Shaping an antibody against a tail fiber assembly protein

How does a binder cover a surface where exposed leucines lie among polar and charged side chains? That is the problem posed by this site on the tail fiber assembly protein of a lambdoid prophage from Enterobacteriaceae. Its helical stretches carry leucines, amides and acids, while the loop between them carries positive charge.

Target sequence: MPAVEAAEAQRQSLIDAAMASISLIQLKLQAGRKLTQAETTRLNAVLDYIDAVTATDTSTAPDVIWPELPEA

The binder is an antibody Fv, with heavy (HC) and light (LC) variable domains.

Starting sequences: VH: EVQLVQSGAEVKKPGASVKVSCKASGYNFRRYNIHWVRQAPGQGLEWIGGILTILDEIFYRRKFQGRVTMTADTSTSTVYMELSSLRSEDTAVYYCARGMNLEESPLQYWGQGTLVTVSS VL: DVQVTQSPSSLSASVGDRVTITCRSSQSLLDEDGNNALSWYLHKPGKAPQLLIYEASNRDSGVPDRFSGSGSGTDFTLTISSLQPEDFATYYCQQDLVLPWTFGQGTKVEIK

Folding the sequences together gives this model.
């Protein structure tokens, strides 16, 4: 139970960090403004990462293998 | 293939509300925004608003603010547009549409349209 | 809000004619990448609108090459090089640089 709990906390921490890495893109979208191609590519990459982290099986804790966040 | 299937035609009295559904299929529902556009008889196309499903952000054209509510149900891949306090000038065909990519536009995929008639 | 205005409001033409429709924006539609945030749609009664041109000059997939778009900044043109029977419809330009998105008032192309 503690190892699974720690892995699920790690999942949330990875998602939070990924969302923080695109906070300026989110602000631009909230303002109703068009993204550049570079911003769109980054947003897609981060969303793909979040999907992979969300889908990661934590029942194998502590032996969980997390996806890597693509570099900006 | 991308498909947007809307609910059927509605006849309403002034002052009522209408809720139109738009069921999406053939793509990752959470990755694209859905927008609503209407055309009243003899008039041009008018953007009403949109919902950015991944961020839960909702945008309404100012003239509809206070009367329109847009929601999404990711479990059924369905968006809803509810328009309240209906007036005769709200008689129109209402379309849902999806952008070509995450940039929200251009609107490449369209639902078949839902006729909403507001009459006494 | 950004306004887009079309000209003419309607026109009559014969099959085979060259048709030109203009769209003028109240402010520049150039985005940060240098692309123009301007699209053209075809709309027939009883059917959903159909995307023809995006970013001022790019044809959507499956759109015949007789449709072309041009222009930059505030002035844009849709050209149909040789009008076909299926091209009698109403055409709309639309800006998508910033919300609220706005459409031109439409140009109805009618058979002469």
């Amino acid at each position: 139970m503690p190892a699974v709990e720690a892995a699920e906390a790690q999942r949330q921490s990875l998602i939070d960090a990924a969302m923080a890495s695109i906070s300026l893109i989110q602000l631009k979208l909230q303002a109703g403004r068009k993204l550049t191609q570079a911003e769109t590519t980054r947003l897609n990459a981060v969303l793909d990462y979040i999907d992979a982290v969300t889908a990661t099986d934590t029942s194998t804790a502590p032996d969980v293998i997390w996806p890597e966040l693509p570099e900006a | 293939e991308v498909q947007l299937v809307q609910s059927g035609a509605e006849v309403k009295k002034p002052g009522a509300s209408v809720k139109v559904s738009c069921k999406a299929s053939g793509y990752n529902f959470r990755r694209y925004n859905i927008h609503w556009v209407r055309q009243a008889p003899g008039q041009g196309l008018e953007w009403i608003g949109g919902i950015l499903t991944i961020l839960d952000e909702i945008f309404y054209r100012r003239k509809f603010q206070g009367r329109v509510t847009m929601t999404a149900d990711t479990s059924t891949s369905t968006v809803y547009m509810e328009l309240s306090s209906l007036r005769s000038e709200d008689t129109a065909v209402y379309y849902c549409a999806r952008g070509m990519n995450l940039e929200e536009s251009p609107l490449q995929y369209w639902g078949q349209g839902t006729l909403v008639t507001v009459s006494s | 809000d950004v306004q887009v205005t079309q000209s003419p409001s309607s026109l009559s033409a014969s099959v085979g004619d060259r048709v030109t429709i203009t769209c003028r924006s109240s402010q520049s539609l150039l985005d940060e990448d240098g692309n123009n945030a301007l699209s053209w749609y075809l709309h027939k009664p009883g059917k959903a609108p159909q995307l023809l041109i995006y970013e001022a000059s790019n044809r959507d997939s499956g759109v015949p090459d007789r449709f072309s778009g041009s222009g930059s900044g505030t002035d844009f043109t849709l050209t149909i090089s040789s009008l076909q029977p299926e091209d009698f419809a109403t055409y709309y330009c639309q800006q998508d640089l910033v919300l609220p998105w706005t459409f031109g008032q439409g140009t109805k192309v009618e058979i002469k």

Numbering is sequential along each chain, and binder residues always carry HC or LC. The structures and outcomes here all come from a structural model, so they are plausible predictions that have not been checked by experiment. Each candidate is made from and compared with the baseline, the best design so far.

1. Q: LC D33, in CDR-L1, rests against target T36 and hydrogen-bonds to the Q37 backbone. What does LC D33R do? A: It is predicted to impair binding severely, and the baseline stays. The model cannot place this candidate reliably, so no contacts explain the result. A long, positive side chain may be poorly tolerated near the target's basic loop.

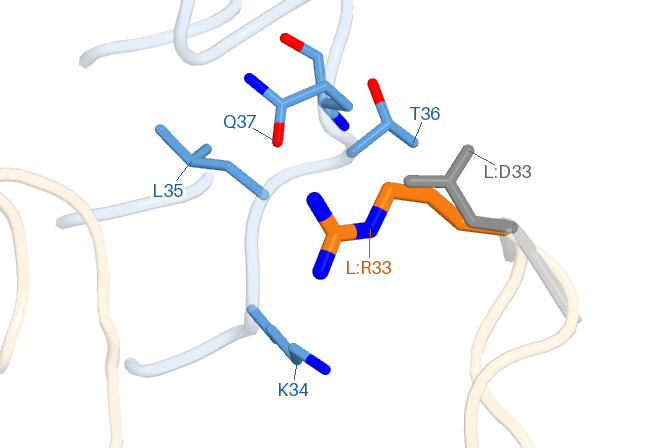
LC D33R, overlaid on the earlier pose near target K34, L35, T36 and Q37, with the old side chain gray, the new one orange and target residues blue. Here and below, any dashes link polar atoms that lie close in one sampled model; the description keeps to bonds found in a majority of the models.

2. Q: HC F59, in CDR-H2, lies against target L29 and Q30, while LC A37, in CDR-L1, grazes K34. What follows from HC F59L with LC A37V? A: The pair is predicted to impair binding and is set aside. The valine meets K34, but the leucine keeps only Q30, and CDR-L3 loses its backbone hydrogen bonds to G32 and K34. Either swap could have unsettled the fit.

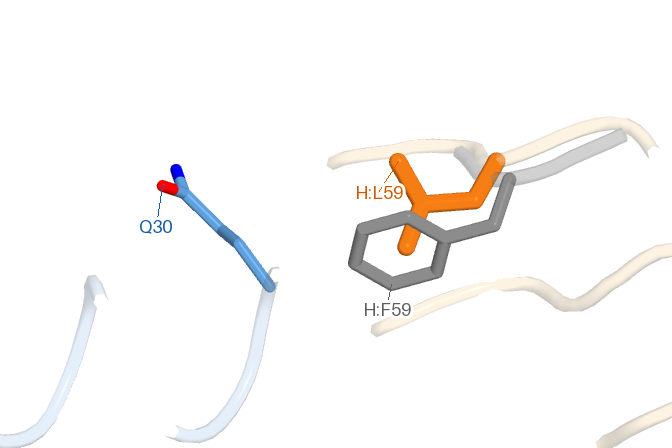
HC F59L beside target Q30, with the old binder overlaid on the new pose.

3. Q: In CDR-H3, HC E103 hydrogen-bonds to target T40, and HC E104 has no lasting partner. How do HC E103S and HC E104L fare together? A: They are predicted to improve binding and enter the baseline. The serine hydrogen-bonds to the target's L35 backbone, and the leucine lies along G32 and R33. LC E32 gains a salt bridge to R33, though LC E55 loses its bridge to K34. A short polar group and a nonpolar neighbor probably fit this loop more closely than the glutamates do.

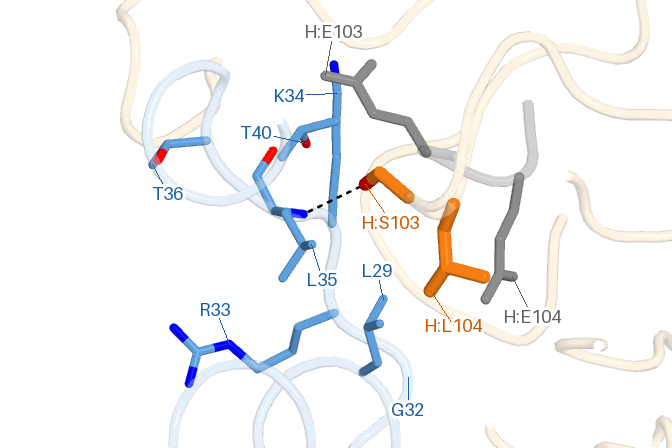
HC E103S and HC E104L with target L29, the loop from G32 to T36, and T40.

4. Q: LC E55, in CDR-L2, now only brushes target K34. What is the effect of LC E55Y? A: Predicted binding is about the same, so the baseline holds. The tyrosine and HC L104 both engage K34, whose salt bridge moves from LC D31 to LC D96. The gains and the loss may cancel.

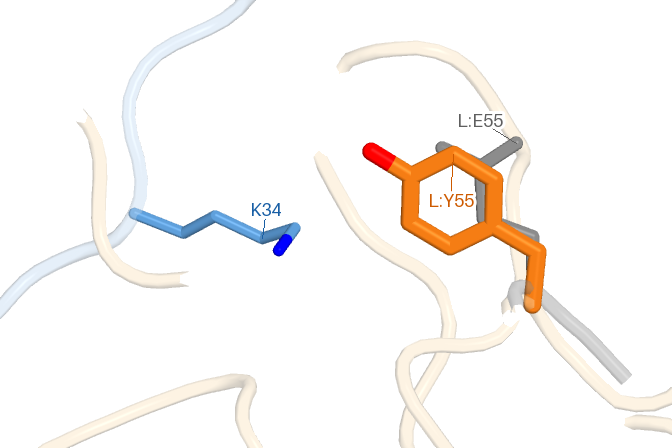
LC E55Y beside target K34.

5. Q: In CDR-H3, HC N101 touches target T40, and HC L104 covers G32 and R33. What happens with HC N101D and HC L104E? A: These swaps are predicted to impair binding, and neither is kept. The aspartate only skims T40 and the glutamate Q37, while other HC contacts with Q26, L29 and N44 disappear. This suggests a preference for leucine at HC 104, although the aspartate may share the blame.

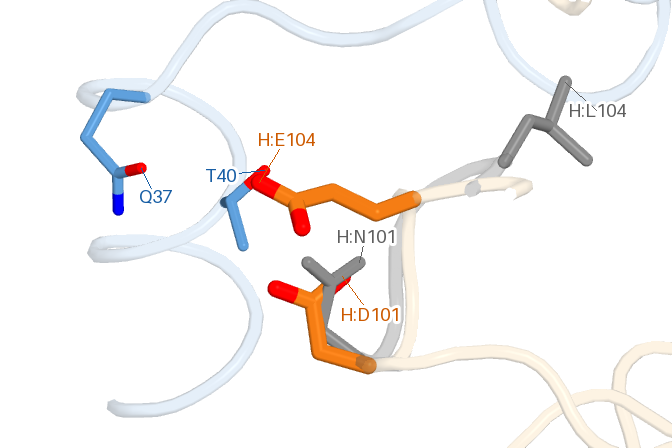
HC L104E and HC N101D near target Q37 and T40, with the old binder overlaid on the new pose.

6. Q: LC E32, in CDR-L1, forms salt bridges with target K28 and R33, touches T36 and sits near the like-charged E39. LC L99, in CDR-L3, shares a backbone hydrogen bond with G32. What about LC E32D with LC L99D? A: The combination is predicted to impair binding and is dropped. LC D32 keeps only K28, LC D99 scarcely reaches G32, and HC E57 and HC F59 let go of Q30. The shorter acid may lack the reach for R33, but the lost leucine could matter too.

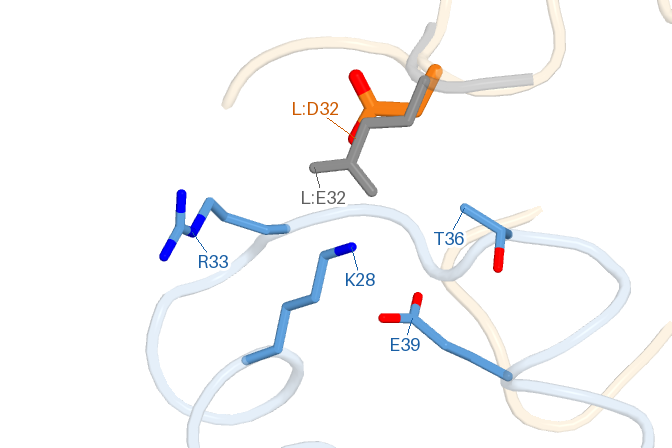
LC E32D among target K28, R33, T36 and E39.

7. Q: HC L55, in CDR-H2, leans on target Q26 and L29. What does HC L55Y change? A: Predicted binding hardly moves, and the leucine stays. The ring meets the same residues, so its extra bulk seems to add little. Elsewhere, LC D96 gains a salt bridge to K34, while hydrogen bonds to Q30 and G32 are lost.

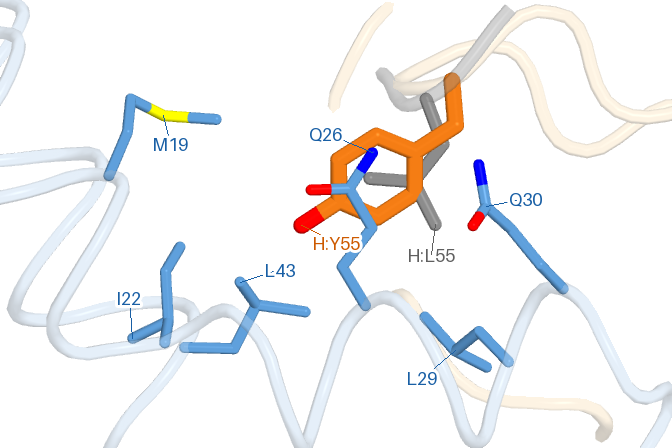
HC L55Y with nearby target residues, including Q26, L29 and L43.

8. Q: HC R31, in CDR-H1, forms salt bridges with target D48 and D51, rests on L47, and hydrogen-bonds to N44 and the L47 backbone. How does HC R31N fare? A: This swap is predicted to impair binding, so arginine remains. Asparagine makes no persistent contact, probably because it has neither the length nor the charge to engage the acidic patch.

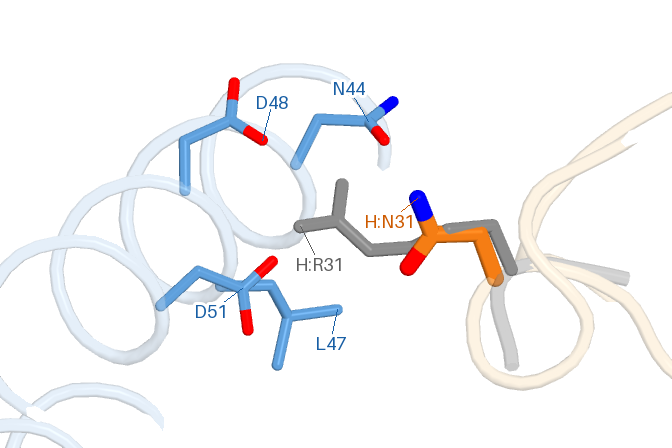
HC R31N with target N44, L47, D48 and D51.

9. Q: HC F59 touches target Q30, LC D33 meets T36 and Q37, and LC L99 lies against G32. What comes of combining HC F59G, LC D33Q and LC L99S? A: Together they are predicted to impair binding, and the baseline stands. Glutamine preserves the aspartate's contacts, and serine keeps the backbone bond to G32 without the packing. Glycine loses touch with the target. The missing nonpolar surface is a likely cause, though the swaps cannot be separated.

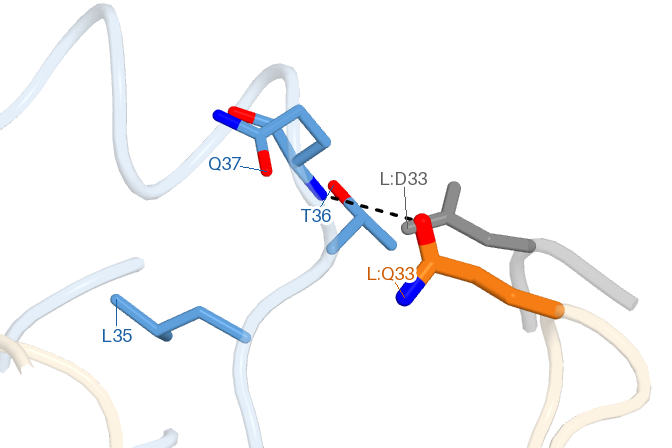
LC D33Q beside target L35, T36 and Q37.

10. Q: With HC R31 paired to target D48 and D51, and LC D33 against T36 and Q37, what do HC R31Y and LC D33G do? A: They are predicted to impair binding and are not carried forward. Tyrosine lies on L47 and hydrogen-bonds to D48 and D51, while glycine makes only glancing contact with T36. Neutral hydrogen bonds may be a poor substitute for the arginine's salt bridges, even with HC R30 now reaching D51. Glycine may also loosen CDR-L1.

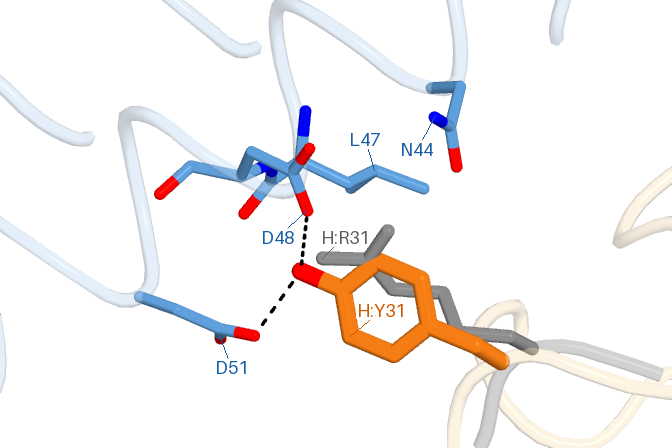
HC R31Y with target N44, L47, D48 and D51.

11. Q: HC E57, in CDR-H2, touches target Q30 and hydrogen-bonds to it. What results from HC E57M? A: Methionine is predicted to improve binding and joins the baseline. It gives up the hydrogen bond but stretches across Q26, L29 and Q30. HC L104 also reaches L29, while HC L55 leaves Q26. A flexible nonpolar chain probably suits the surface formed by the target's leucine and the carbon stems of its glutamines.

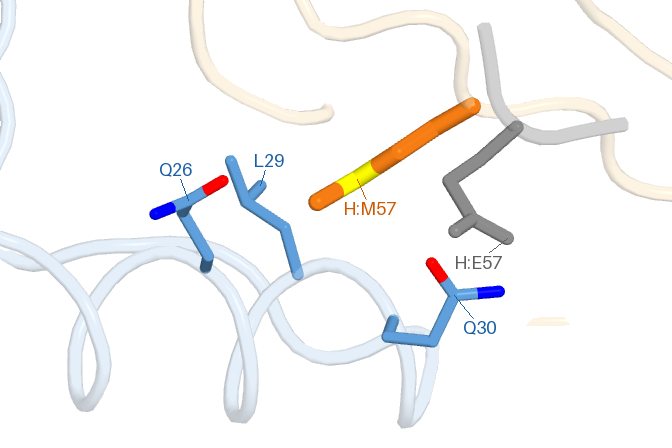
HC E57M beside target Q26, L29 and Q30.

12. Q: LC D33 still contacts target T36 and the Q37 backbone. How does LC D33V compare? A: Binding is predicted to stay much the same, and the swap is not adopted. Valine touches T36 without the hydrogen bond to Q37, and K34 trades LC D31 for LC D96. The acid thus seems dispensable, which suggests that arginine's own size or charge is the trouble in candidate 1.

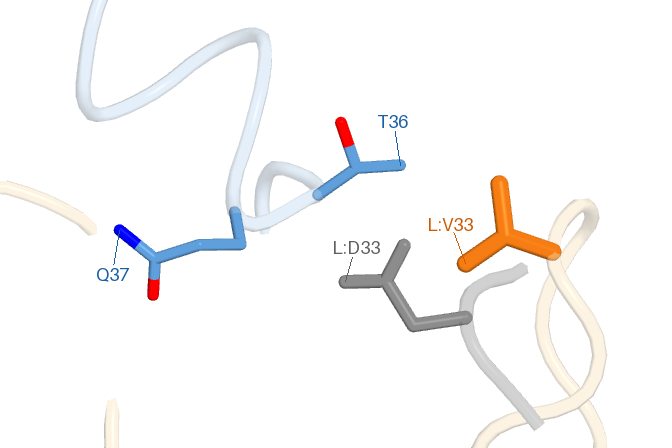
LC D33V beside target T36 and Q37.

13. Q: LC A37 grazes target K34. In CDR-L3, LC D96 does likewise, and LC L97 skims G32 through K34. What is the effect of LC A37D, LC D96N and LC L97Y? A: No clear change in binding is predicted, so the baseline holds. LC D37 and LC E55 form salt bridges with K34, while the new CDR-L3 residues remain at the fringe. More acidic partners may offer little to a lysine that is already paired.

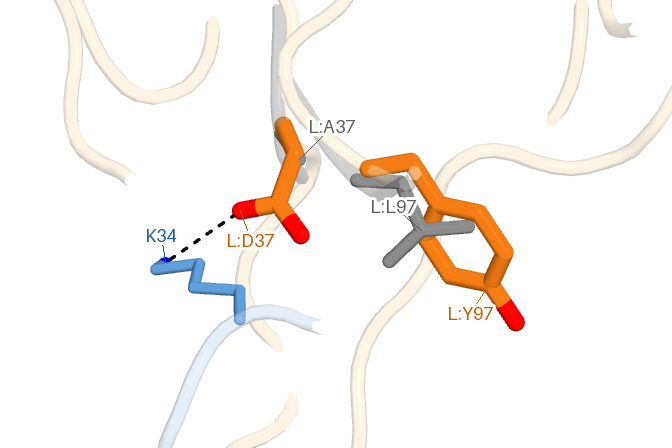
LC L97Y and LC A37D around target K34.

14. Q: In CDR-H2, HC T53 has no stable contact and HC I54 touches target L47. HC L102, in CDR-H3, meets L43, N44 and L47. What happens with HC T53P, HC I54V and HC L102I? A: The set is predicted to improve binding and becomes part of the baseline. Proline stays off the target, valine keeps L47, and isoleucine keeps only L43. These contacts alone do not explain the gain. The loops may sit more favorably, since HC R31 regains its hydrogen bond to N44 and HC L55 returns to Q26, but no single swap can be credited.

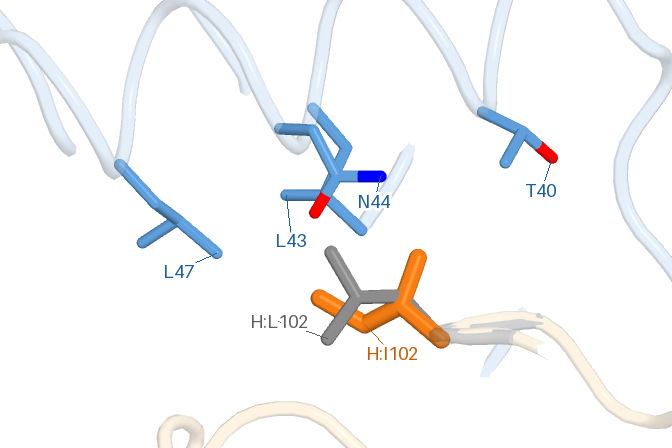
HC L102I with target T40, L43, N44 and L47.

15. Q: HC R31 engages target N44, L47, D48 and D51, and HC I102 rests on L43. How do HC R31K and HC I102V fare? A: Although conservative, the swaps are predicted to impair binding and are discarded. Valine still meets L43. Lysine keeps L47 and D48, but loses the hydrogen bonds and leaves D51 to HC R30. Its amine probably cannot span the partners of arginine's broad guanidinium group, though the smaller valine may contribute.

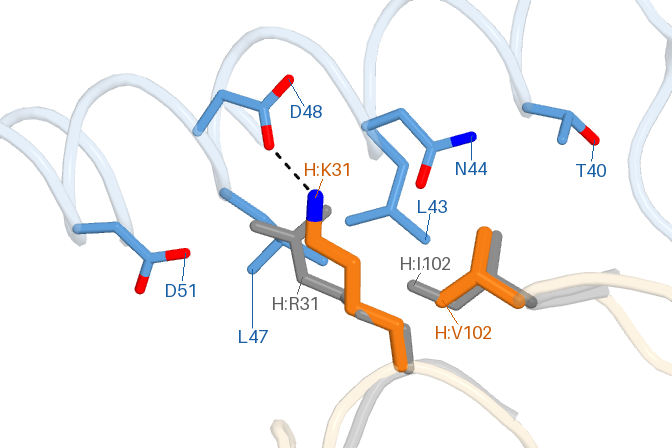
HC R31K and HC I102V with target residues including L43, N44, L47, D48 and D51.

16. Q: LC A37 makes only faint contact with target K34. What does LC A37D do alone? A: It leaves predicted binding essentially unchanged, and alanine stays. The aspartate lies against K34 without a salt bridge, and the lysine switches from LC D31 to LC D96. This again looks like an exchange of partners with no net benefit.

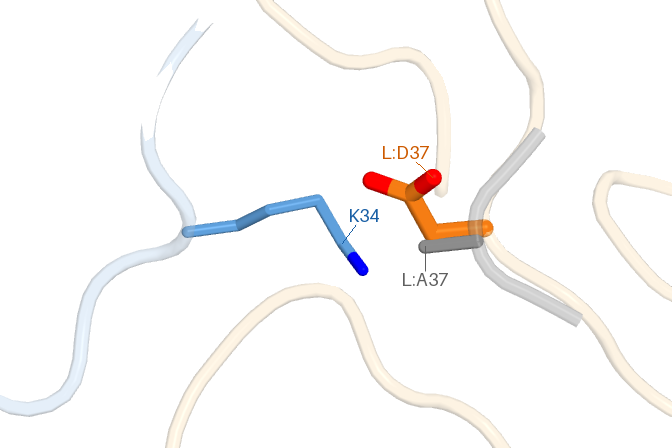
LC A37D beside target K34.

Candidate 14 ranks best overall and is predicted to improve binding greatly over the start. It carries HC T53P, HC I54V, HC E57M, HC L102I, HC E103S and HC E104L, with the LC unchanged.

Final sequences: VH: EVQLVQSGAEVKKPGASVKVSCKASGYNFRRYNIHWVRQAPGQGLEWIGGILPVLDMIFYRRKFQGRVTMTADTSTSTVYMELSSLRSEDTAVYYCARGMNISLSPLQYWGQGTLVTVSS VL: DVQVTQSPSSLSASVGDRVTITCRSSQSLLDEDGNNALSWYLHKPGKAPQLLIYEASNRDSGVPDRFSGSGSGTDFTLTISSLQPEDFATYYCQQDLVLPWTFGQGTKVEIK

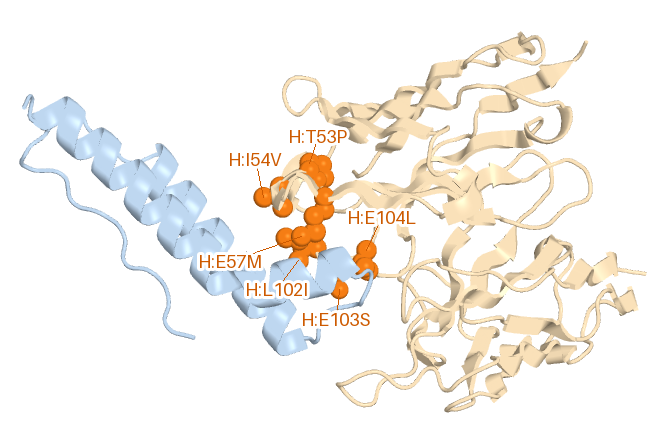
The final complex, with the target pale blue, the binder pale orange and side chains that differ from the start as orange spheres.

What, then, does this target want? At its acidic patch, D48 and D51, the predictions favor arginine at HC 31, which combines charge, reach and hydrogen bonding. Over target Q26, L29 and Q30 they favor nonpolar cover, most clearly methionine at HC 57, alongside HC L55 and HC F59. Branched nonpolar residues at HC 54 and HC 102 meet target L47 and L43.

Along the target's loop, the predictions favor a small hydrogen-bonding residue at HC 103 together with leucine at HC 104. They also favor keeping LC E32 for target K28 and R33, and LC L99 against G32, though that evidence comes from combined swaps. Rearranging the partners of target K34 brings little. Above all, the predictions argue against arginine at LC 33. They also discourage replacing HC R31 and, less certainly, shrinking HC F59 or placing acids at HC 101 and HC 104.